Side-chain swaps in a nanobody directed at a Yersiniaceae DUF4258 protein

The site on this DUF4258 domain-containing protein from Yersiniaceae poses a mixed chemical problem. Leucines, an isoleucine and a phenylalanine lie among arginines and a glutamate, across strand, loop and helix. A binder must cover the nonpolar surface while accommodating the charges beside it.

Target sequence: MDFIPPDNISEFPLRPAAARALLQQLATSHTERIFLSAHVRQRMAERRISLRQILSVLGSRHSRFTEQPHLTPAGDWKLNMLGVAAGERIEVVVVLKRVANDPAALVVTVMIH

Starting nanobody (VHH): QVQLQESGGGLVQAGGSLRLSCAASEHDFGIFVYGWFRQAPGKEREFVAAIQWDFGDTYYADSVKGRFTISRDNAKRTQYLQMSSLKPEDTAVYYCAANRALGISSRPESYDYWGQGTQVTVSS

A model of the two together, with the target as the first chain:
């Protein structure tokens, strides 16, 4: 279960292709590096969104940015991915943390369209 | 706040079996991983087994694979470690642990919640 980040993930600014590659890797092979906020857990229960749907959106090459990665004041990278999973159009808001070393992803909200 | 409580430890002969239980004080939908670690005197805490609660996926340390089985009972908010073919080197304090990551980690620093531990002693 060794994690080897994408080659271009340490470049500044973080490019959308590098952010997508990192998210795809985390969602498919390194879910121990993905966390949900309390808000997301509540939203999933209210909207009946499953973990599998969230991971599918993050890991699919067919999901699209609705907000490209942008730097936050905390030094993290925030982005929005929109995709279809199990017949639902789902937008997932993600903060990528420690991208240059020991990357992790925090899902901060989810929306149904 | 969730609290973890282990039970089922004790003294057992080599080759024997023992089942450990870990009960959670409350249901927390945000905890996705439960696991077991163990620590023998003078050694570092080591990973034993873990289960991803939603998907049921399991992962075992090589030293226990084929002998130990982790399982869950969602209605009782309890996870179990069935230990079989026990060896003296399985002697340790066993700790139940939990974390909020979506996937299993074998690293103790990934776990946010810990039980108090239960002693397992395997005599020859």
């Amino acid at each position: 279960m060794d994690f080897i980040p994408p080659d271009n993930i340490s470049e500044f600014p973080l490019r959308p292709a590098a952010a997508r590659a990192l998210l795809q890797q985390l969602a498919t092979s390194h879910t121990e590096r993905i966390f949900l906020s309390a808000h997301v857990r509540q939203r999933m229960a209210e909207r009946r969104i499953s973990l599998r749907q969230i991971l599918s959106v993050l890991g699919s090459r067919h999901s699209r940015f609705t907000e490209q990665p942008h730097l936050t004041p905390a030094g993290d990278w925030k982005l929005n991915m929109l995709g279809v999973a199990a017949g639902e159009r789902i937008e997932v808001v993600v903060v990528l943390k420690r991208v240059a070393n020991d990357p992790a992803a925090l899902v901060v909200t989810v929306m149904i369209h | 706040q969730v609290q973890l409580q282990e039970s089922g430890g004790g003294l057992v002969q080599a080759g024997g079996s023992l089942r450990l239980s870990c009960a959670a004080s409350e249901h927390d939908f945000g905890i996705f991983v439960y696991g077991w670690f163990r620590q023998a005197p003078g050694k570092e805490r080591e990973f034993v087994a873990a289960i991803q609660w939603d998907f049921g996926d399991t992962y075992y340390a090589d030293s226990v694979k084929g002998r130990f089985t982790i399982s869950r009972d969602n209605a009782k908010r309890t996870q179990y470690l069935q230990m079989s073919s026990l060896k003296p080197e399985d002697t340790a304090v066993y700790y139940c642990a939990a974390n909020r990551a979506l996937g299993i980690s074998s690293r103790p620093e990934s776990y946010d919640y810990w039980g108090q531990g239960t002693q397992v002693t395997v005599s020859s």

All structures are computed, and each effect comes from comparing predicted interfaces, not from measurement. Numbering is sequential along each chain. Every swap is in the nanobody and is made on the baseline, the best design so far.

Design 1. The swap is leucine 102 to valine in CDR3. Leu102 packs against target Thr31, Ile34, Leu36, Leu51 and Leu55, and forms backbone hydrogen bonds with Thr31 and Ile34. The change is expected to enhance affinity and becomes the baseline. Val102 keeps the packing and the Ile34 bond, though not the Thr31 bond. Its shorter side chain may fit this largely nonpolar patch more comfortably.

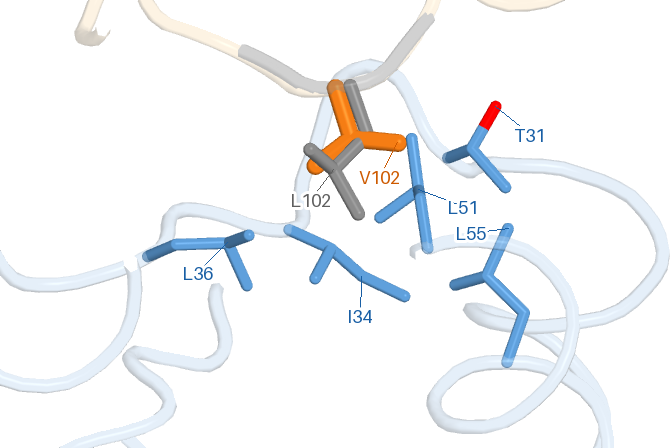
Leucine 102 to valine, with the old side chain gray, the new one orange, and target Thr31, Ile34, Leu36, Leu51 and Leu55 blue. Each close-up shows one of several predicted models, with close polar atoms joined by dashes; the discussion ignores those that don't recur across predictions.

Design 2. Phenylalanine 29 to serine in CDR1 accompanies tryptophan 53 to leucine in CDR2. Phe29 hydrogen-bonds through its backbone to target Arg41, while Trp53 has no lasting target contact. The modelled interaction gets stronger, and both swaps are carried forward. Ser29 retains the bond, Leu53 stays clear, and Val102 loses touch with target Leu55. These contacts do not explain the gain.

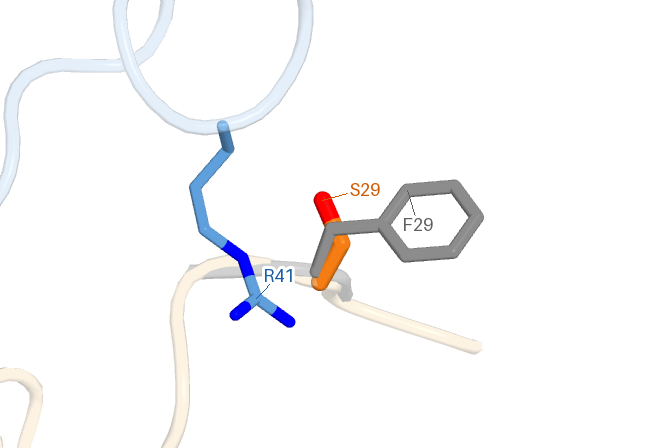
Phenylalanine 29 to serine beside target Arg41.

Design 3. Phenylalanine 55 to leucine in CDR2 is paired with alanine 101 to glycine in CDR3. Phe55 rests on target Leu51, Arg52 and Leu55, and Ala101 on target Glu32 and Phe35. Predicted binding is essentially unchanged, so the baseline stays. The new leucine misses target Leu55, and Gly101 only grazes the surface. However, Arg100 now meets target Phe35 and Val102 regains its Thr31 bond, so losses and gains may cancel.

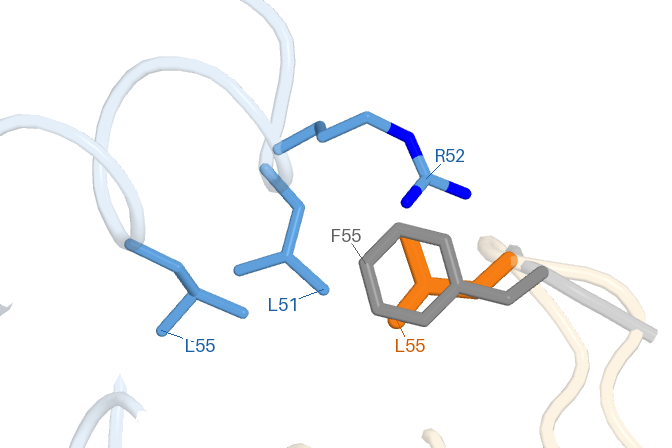
Phenylalanine 55 to leucine against target Leu51, Arg52 and Leu55.

Design 4. Phenylalanine 55 to leucine and alanine 101 to glycine recur, joined by serine 106 to threonine in CDR3, where Ser106 makes no persistent contact. Expected affinity again matches the baseline. The packing losses and restored Thr31 bond reappear, while Thr106 stays off the target and seems to add nothing.

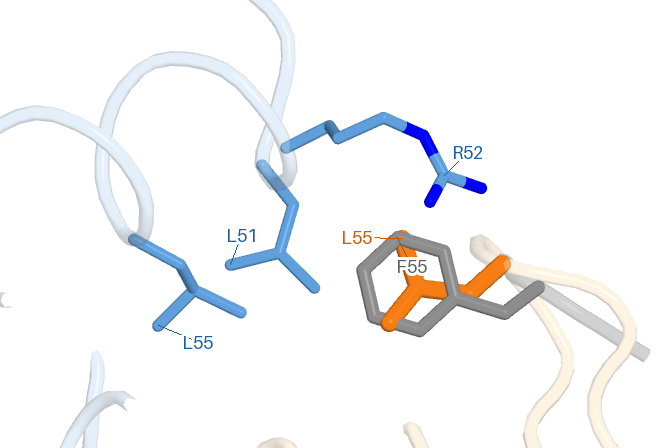
Phenylalanine 55 to leucine near target Leu51, Arg52 and Leu55.

Design 5. Serine 106 to threonine is made alone, at a position without steady contact. The modelled interaction holds level, and the swap is not kept. Thr106 finds no partner either, so its extra methyl group probably goes unused.

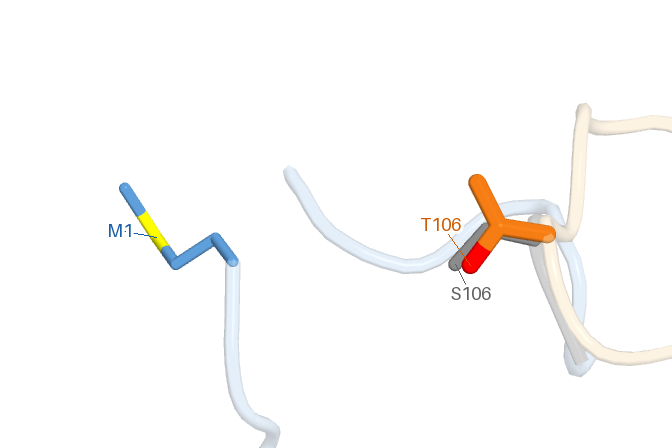
Serine 106 to threonine, shown with target Met1.

Design 6. The swaps are leucine 53 to threonine, alanine 101 to phenylalanine and valine 102 to phenylalanine. Leu53 is off the interface, Ala101 touches target Glu32 and Phe35, and Val102 contacts target Thr31, Ile34, Leu36 and Leu51. Together they are predicted to diminish binding sharply. No reliable pose emerges. Two adjacent rings may overcrowd the spot where CDR3 meets the target strand, although no swap is isolated.

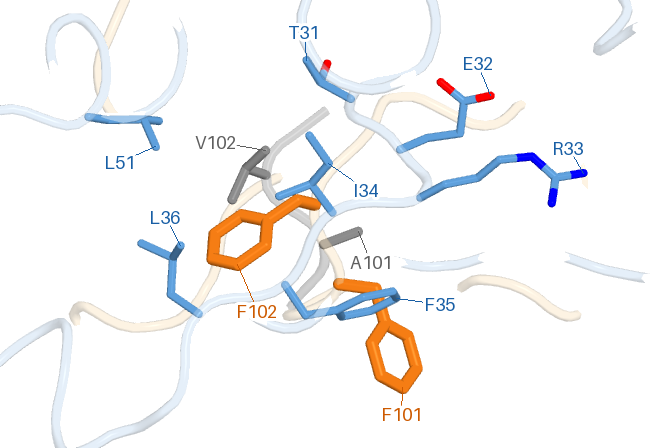
Valine 102 to phenylalanine and alanine 101 to phenylalanine, overlaid on the earlier pose near target Thr31 to Leu36 and Leu51.

Design 7. Serine 106 to tyrosine puts a ring in place of the noncontacting Ser106. This is expected to reduce affinity. Tyr106 forms no steady contact, leaving the loss unexplained. Since threonine is tolerated, the greater bulk may disturb the loop.

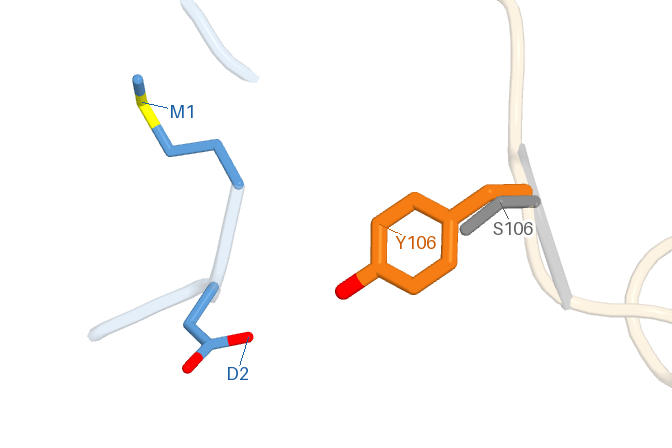
Serine 106 to tyrosine, shown with target Met1 and Asp2.

Design 8. Phenylalanine 55 to leucine is combined with alanine 101 to glutamate and serine 105 to threonine. Phe55 covers the target's Leu51 helix, and Ala101 and Ser105 both touch target Glu32. The modelled interaction gets much weaker. The binding position becomes uncertain. Leucine 55 was tolerated alongside Gly101, so suspicion falls on CDR3, where Glu101 could repel Glu32 or Thr105 could crowd it.

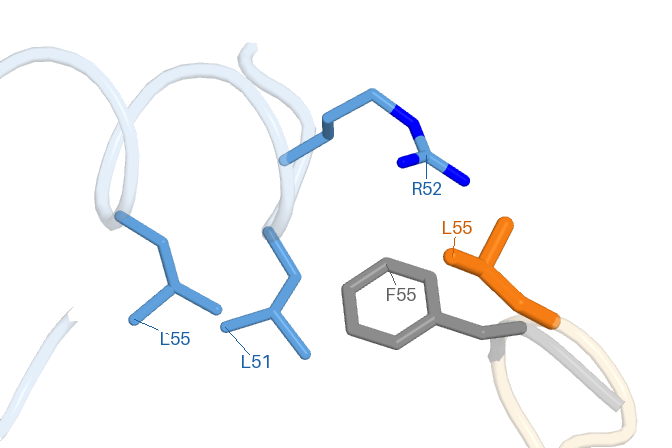
Phenylalanine 55 to leucine, overlaid on the earlier pose with target Leu51, Arg52 and Leu55.

Design 9. This design makes aspartate 54 to asparagine, tyrosine 59 to alanine and serine 105 to leucine. In CDR2, Asp54 forms a salt bridge with target Arg41 and packs against Leu51, while Tyr59 brushes target Met1. Ser105 lies against target Glu32. Expected affinity falls steeply. The complex has no dependable pose. Losing the charge pair and setting a nonpolar group beside a glutamate are both plausible causes.

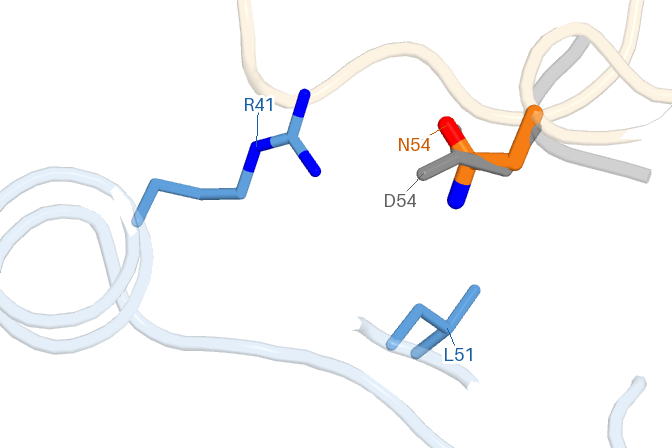
Aspartate 54 to asparagine, overlaid on the earlier pose with target Arg41 and Leu51.

Design 10. Phenylalanine 55 to methionine comes with asparagine 99 to serine and alanine 101 to glycine. Phe55 touches target Leu51, Arg52 and Leu55, Ala101 touches target Glu32 and Phe35, and Asn99 in CDR3 has no regular partner. The combination is predicted to boost binding and becomes the baseline. Met55 packs against Leu51 and Arg52, Ser99 stays clear, and Gly101 skims the target. Ser29 adds a hydrogen bond to target Arg41, and Val102 recovers its Thr31 bond. Design 3 also had Gly101 without a gain, which suggests a role for flexible Met55, Ser99 or both.

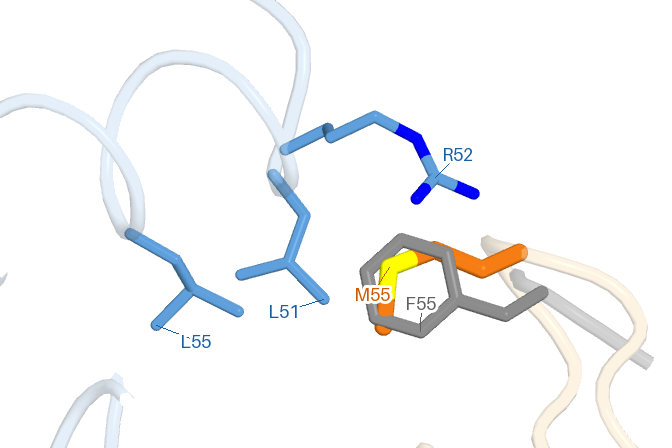
Phenylalanine 55 to methionine against target Leu51, Arg52 and Leu55.

Design 11. The swap is arginine 100 to asparagine in CDR3. Arg100 packs against target Phe35 but lies near the similarly charged target Arg41. The modelled interaction gets weaker. Asn100 still touches Phe35 and removes the charge conflict, so the contacts offer no clear reason. Arginine's longer side chain may cover the ring better.

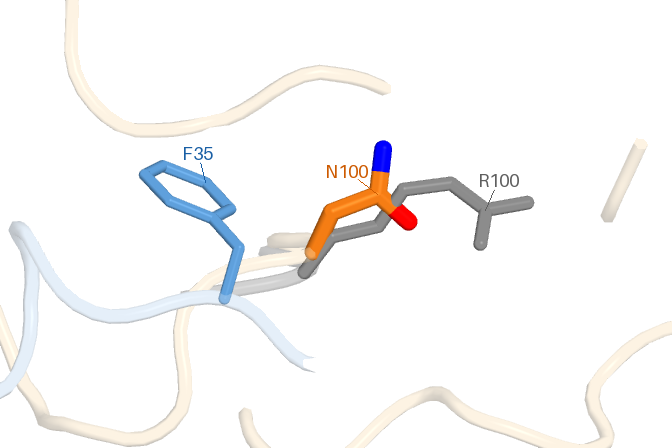
Arginine 100 to asparagine beside target Phe35.

Design 12. Phenylalanine 32 to isoleucine alters a CDR1 residue lying against target Leu36 and Arg41. This single swap is expected to reduce affinity greatly. The nanobody can no longer be placed with confidence. Isoleucine is also nonpolar, so the ring's reach and flat face probably matter.

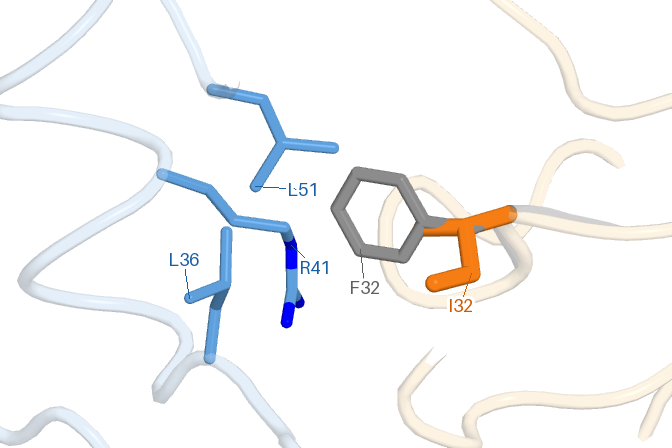
Phenylalanine 32 to isoleucine, overlaid on the earlier pose with target Leu36, Arg41 and Leu51.

Design 13. The swaps are glutamine 52 to tyrosine, aspartate 54 to tyrosine and glycine 103 to arginine. Gln52 grazes target Leu51, Asp54 packs against it, and Gly103 makes a backbone hydrogen bond with target Thr31. Predicted binding drops far below the baseline. The nanobody shifts to another pose, with Tyr52 brushing target Phe35 and Tyr54 contacting target Ala38 and Leu106. Arg103 pairs with target Asp102 but approaches the positive target Arg33. The original arrangement may lack room for these larger residues.

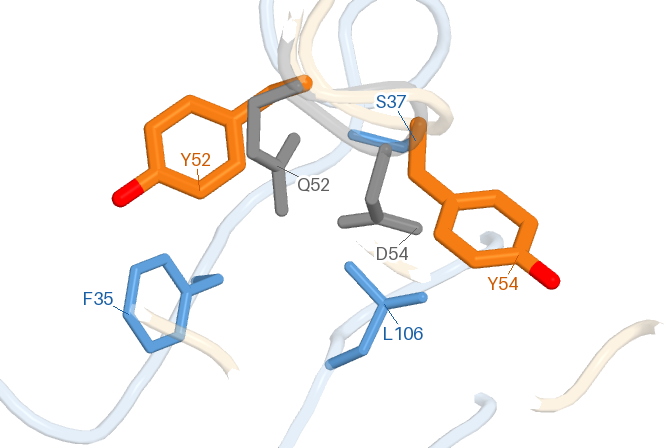
Aspartate 54 to tyrosine and glutamine 52 to tyrosine near target Phe35, Ser37 and Leu106, with the old binder overlaid on the new pose.

Design 14. Glycine 101 to asparagine is paired with glycine 103 to lysine. Gly101 lightly touches target Thr31, Glu32, Ile34 and Phe35, and Gly103 bonds to the Thr31 backbone. A large loss of affinity is expected. No trustworthy pose results. Added side chains on either side of Val102 may keep the two backbones apart.

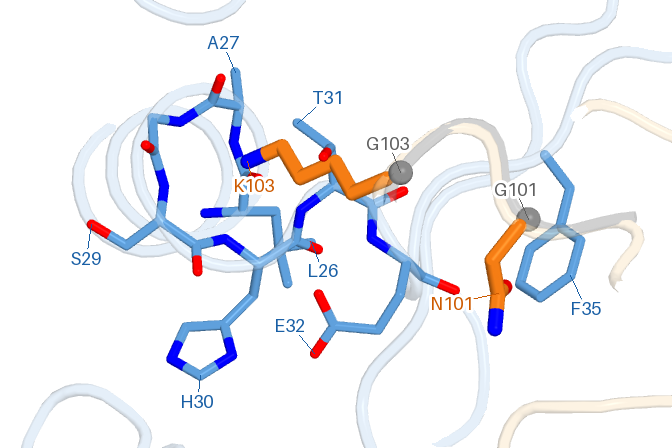
Glycine 101 to asparagine and glycine 103 to lysine, overlaid on the earlier pose near target Leu26 to Glu32 and Phe35.

Design 15. Serine 29 to threonine joins isoleucine 104 to leucine and serine 110 to glycine. Ser29 hydrogen-bonds to target Arg41 through backbone and side chain, while Ile104 and Ser110 in CDR3 graze target Glu32. These swaps are predicted to diminish binding. Thr29 keeps only the backbone bond, Leu104 still grazes Glu32, and Gly110 loses contact. The missing bond may contribute, and Arg107 moving away from the like charge of target Arg33 does not compensate.

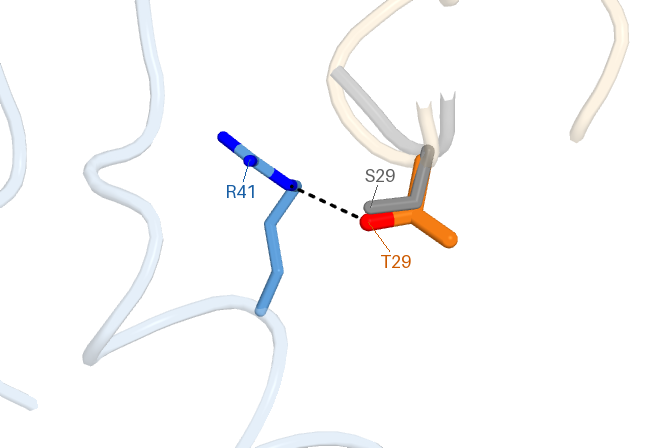
Serine 29 to threonine beside target Arg41.

Design 16. The swaps are glycine 101 to methionine, valine 102 to isoleucine and serine 105 to threonine. Gly101 skims the target's strand and loop, Val102 bonds and packs there, and Ser105 touches target Glu32. The modelled interaction gets far weaker. The pose is again uncertain. Each swap adds bulk to a close-fitting stretch, suggesting crowding without identifying its source.

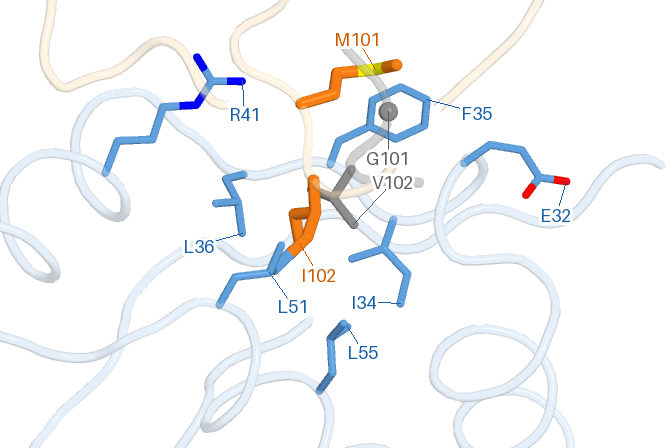
Valine 102 to isoleucine and glycine 101 to methionine near target Glu32, Ile34, Phe35, Leu36 and Leu51.

Design 10 is the best overall, with a confidently modelled interface and far stronger predicted binding than the start. It carries the swaps to Ser29, Leu53, Met55, Ser99, Gly101 and Val102.

Final sequence: QVQLQESGGGLVQAGGSLRLSCAASEHDSGIFVYGWFRQAPGKEREFVAAIQLDMGDTYYADSVKGRFTISRDNAKRTQYLQMSSLKPEDTAVYYCAASRGVGISSRPESYDYWGQGTQVTVSS

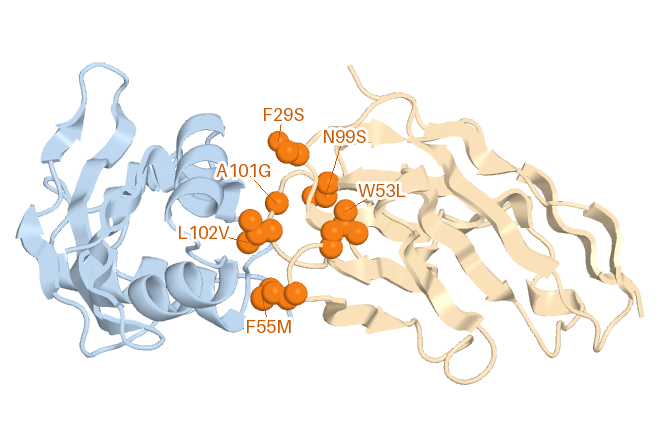
The final complex, with the target pale blue, the binder pale orange, and side chains that differ from the start as orange spheres.

For this target, the predictions favor a compact CDR3 that pairs its backbone with target Thr31 and Ile34. Valine suits binder position 102, facing target Leu36 and Leu51, with glycine or alanine at 101, glycine at 103 and serine at 105. They also favor an aromatic ring at 32, arginine over asparagine at 100, and a small hydrogen-bonding serine at 29 beside target Arg41. Asp54 and a nonpolar residue at 55, methionine in the best design, cover target Leu51. They disfavor tyrosine at 106 and added bulk at 101 to 103, although the evidence on that bulk, and on positions 29, 54, 55 and 105, comes only from combined swaps.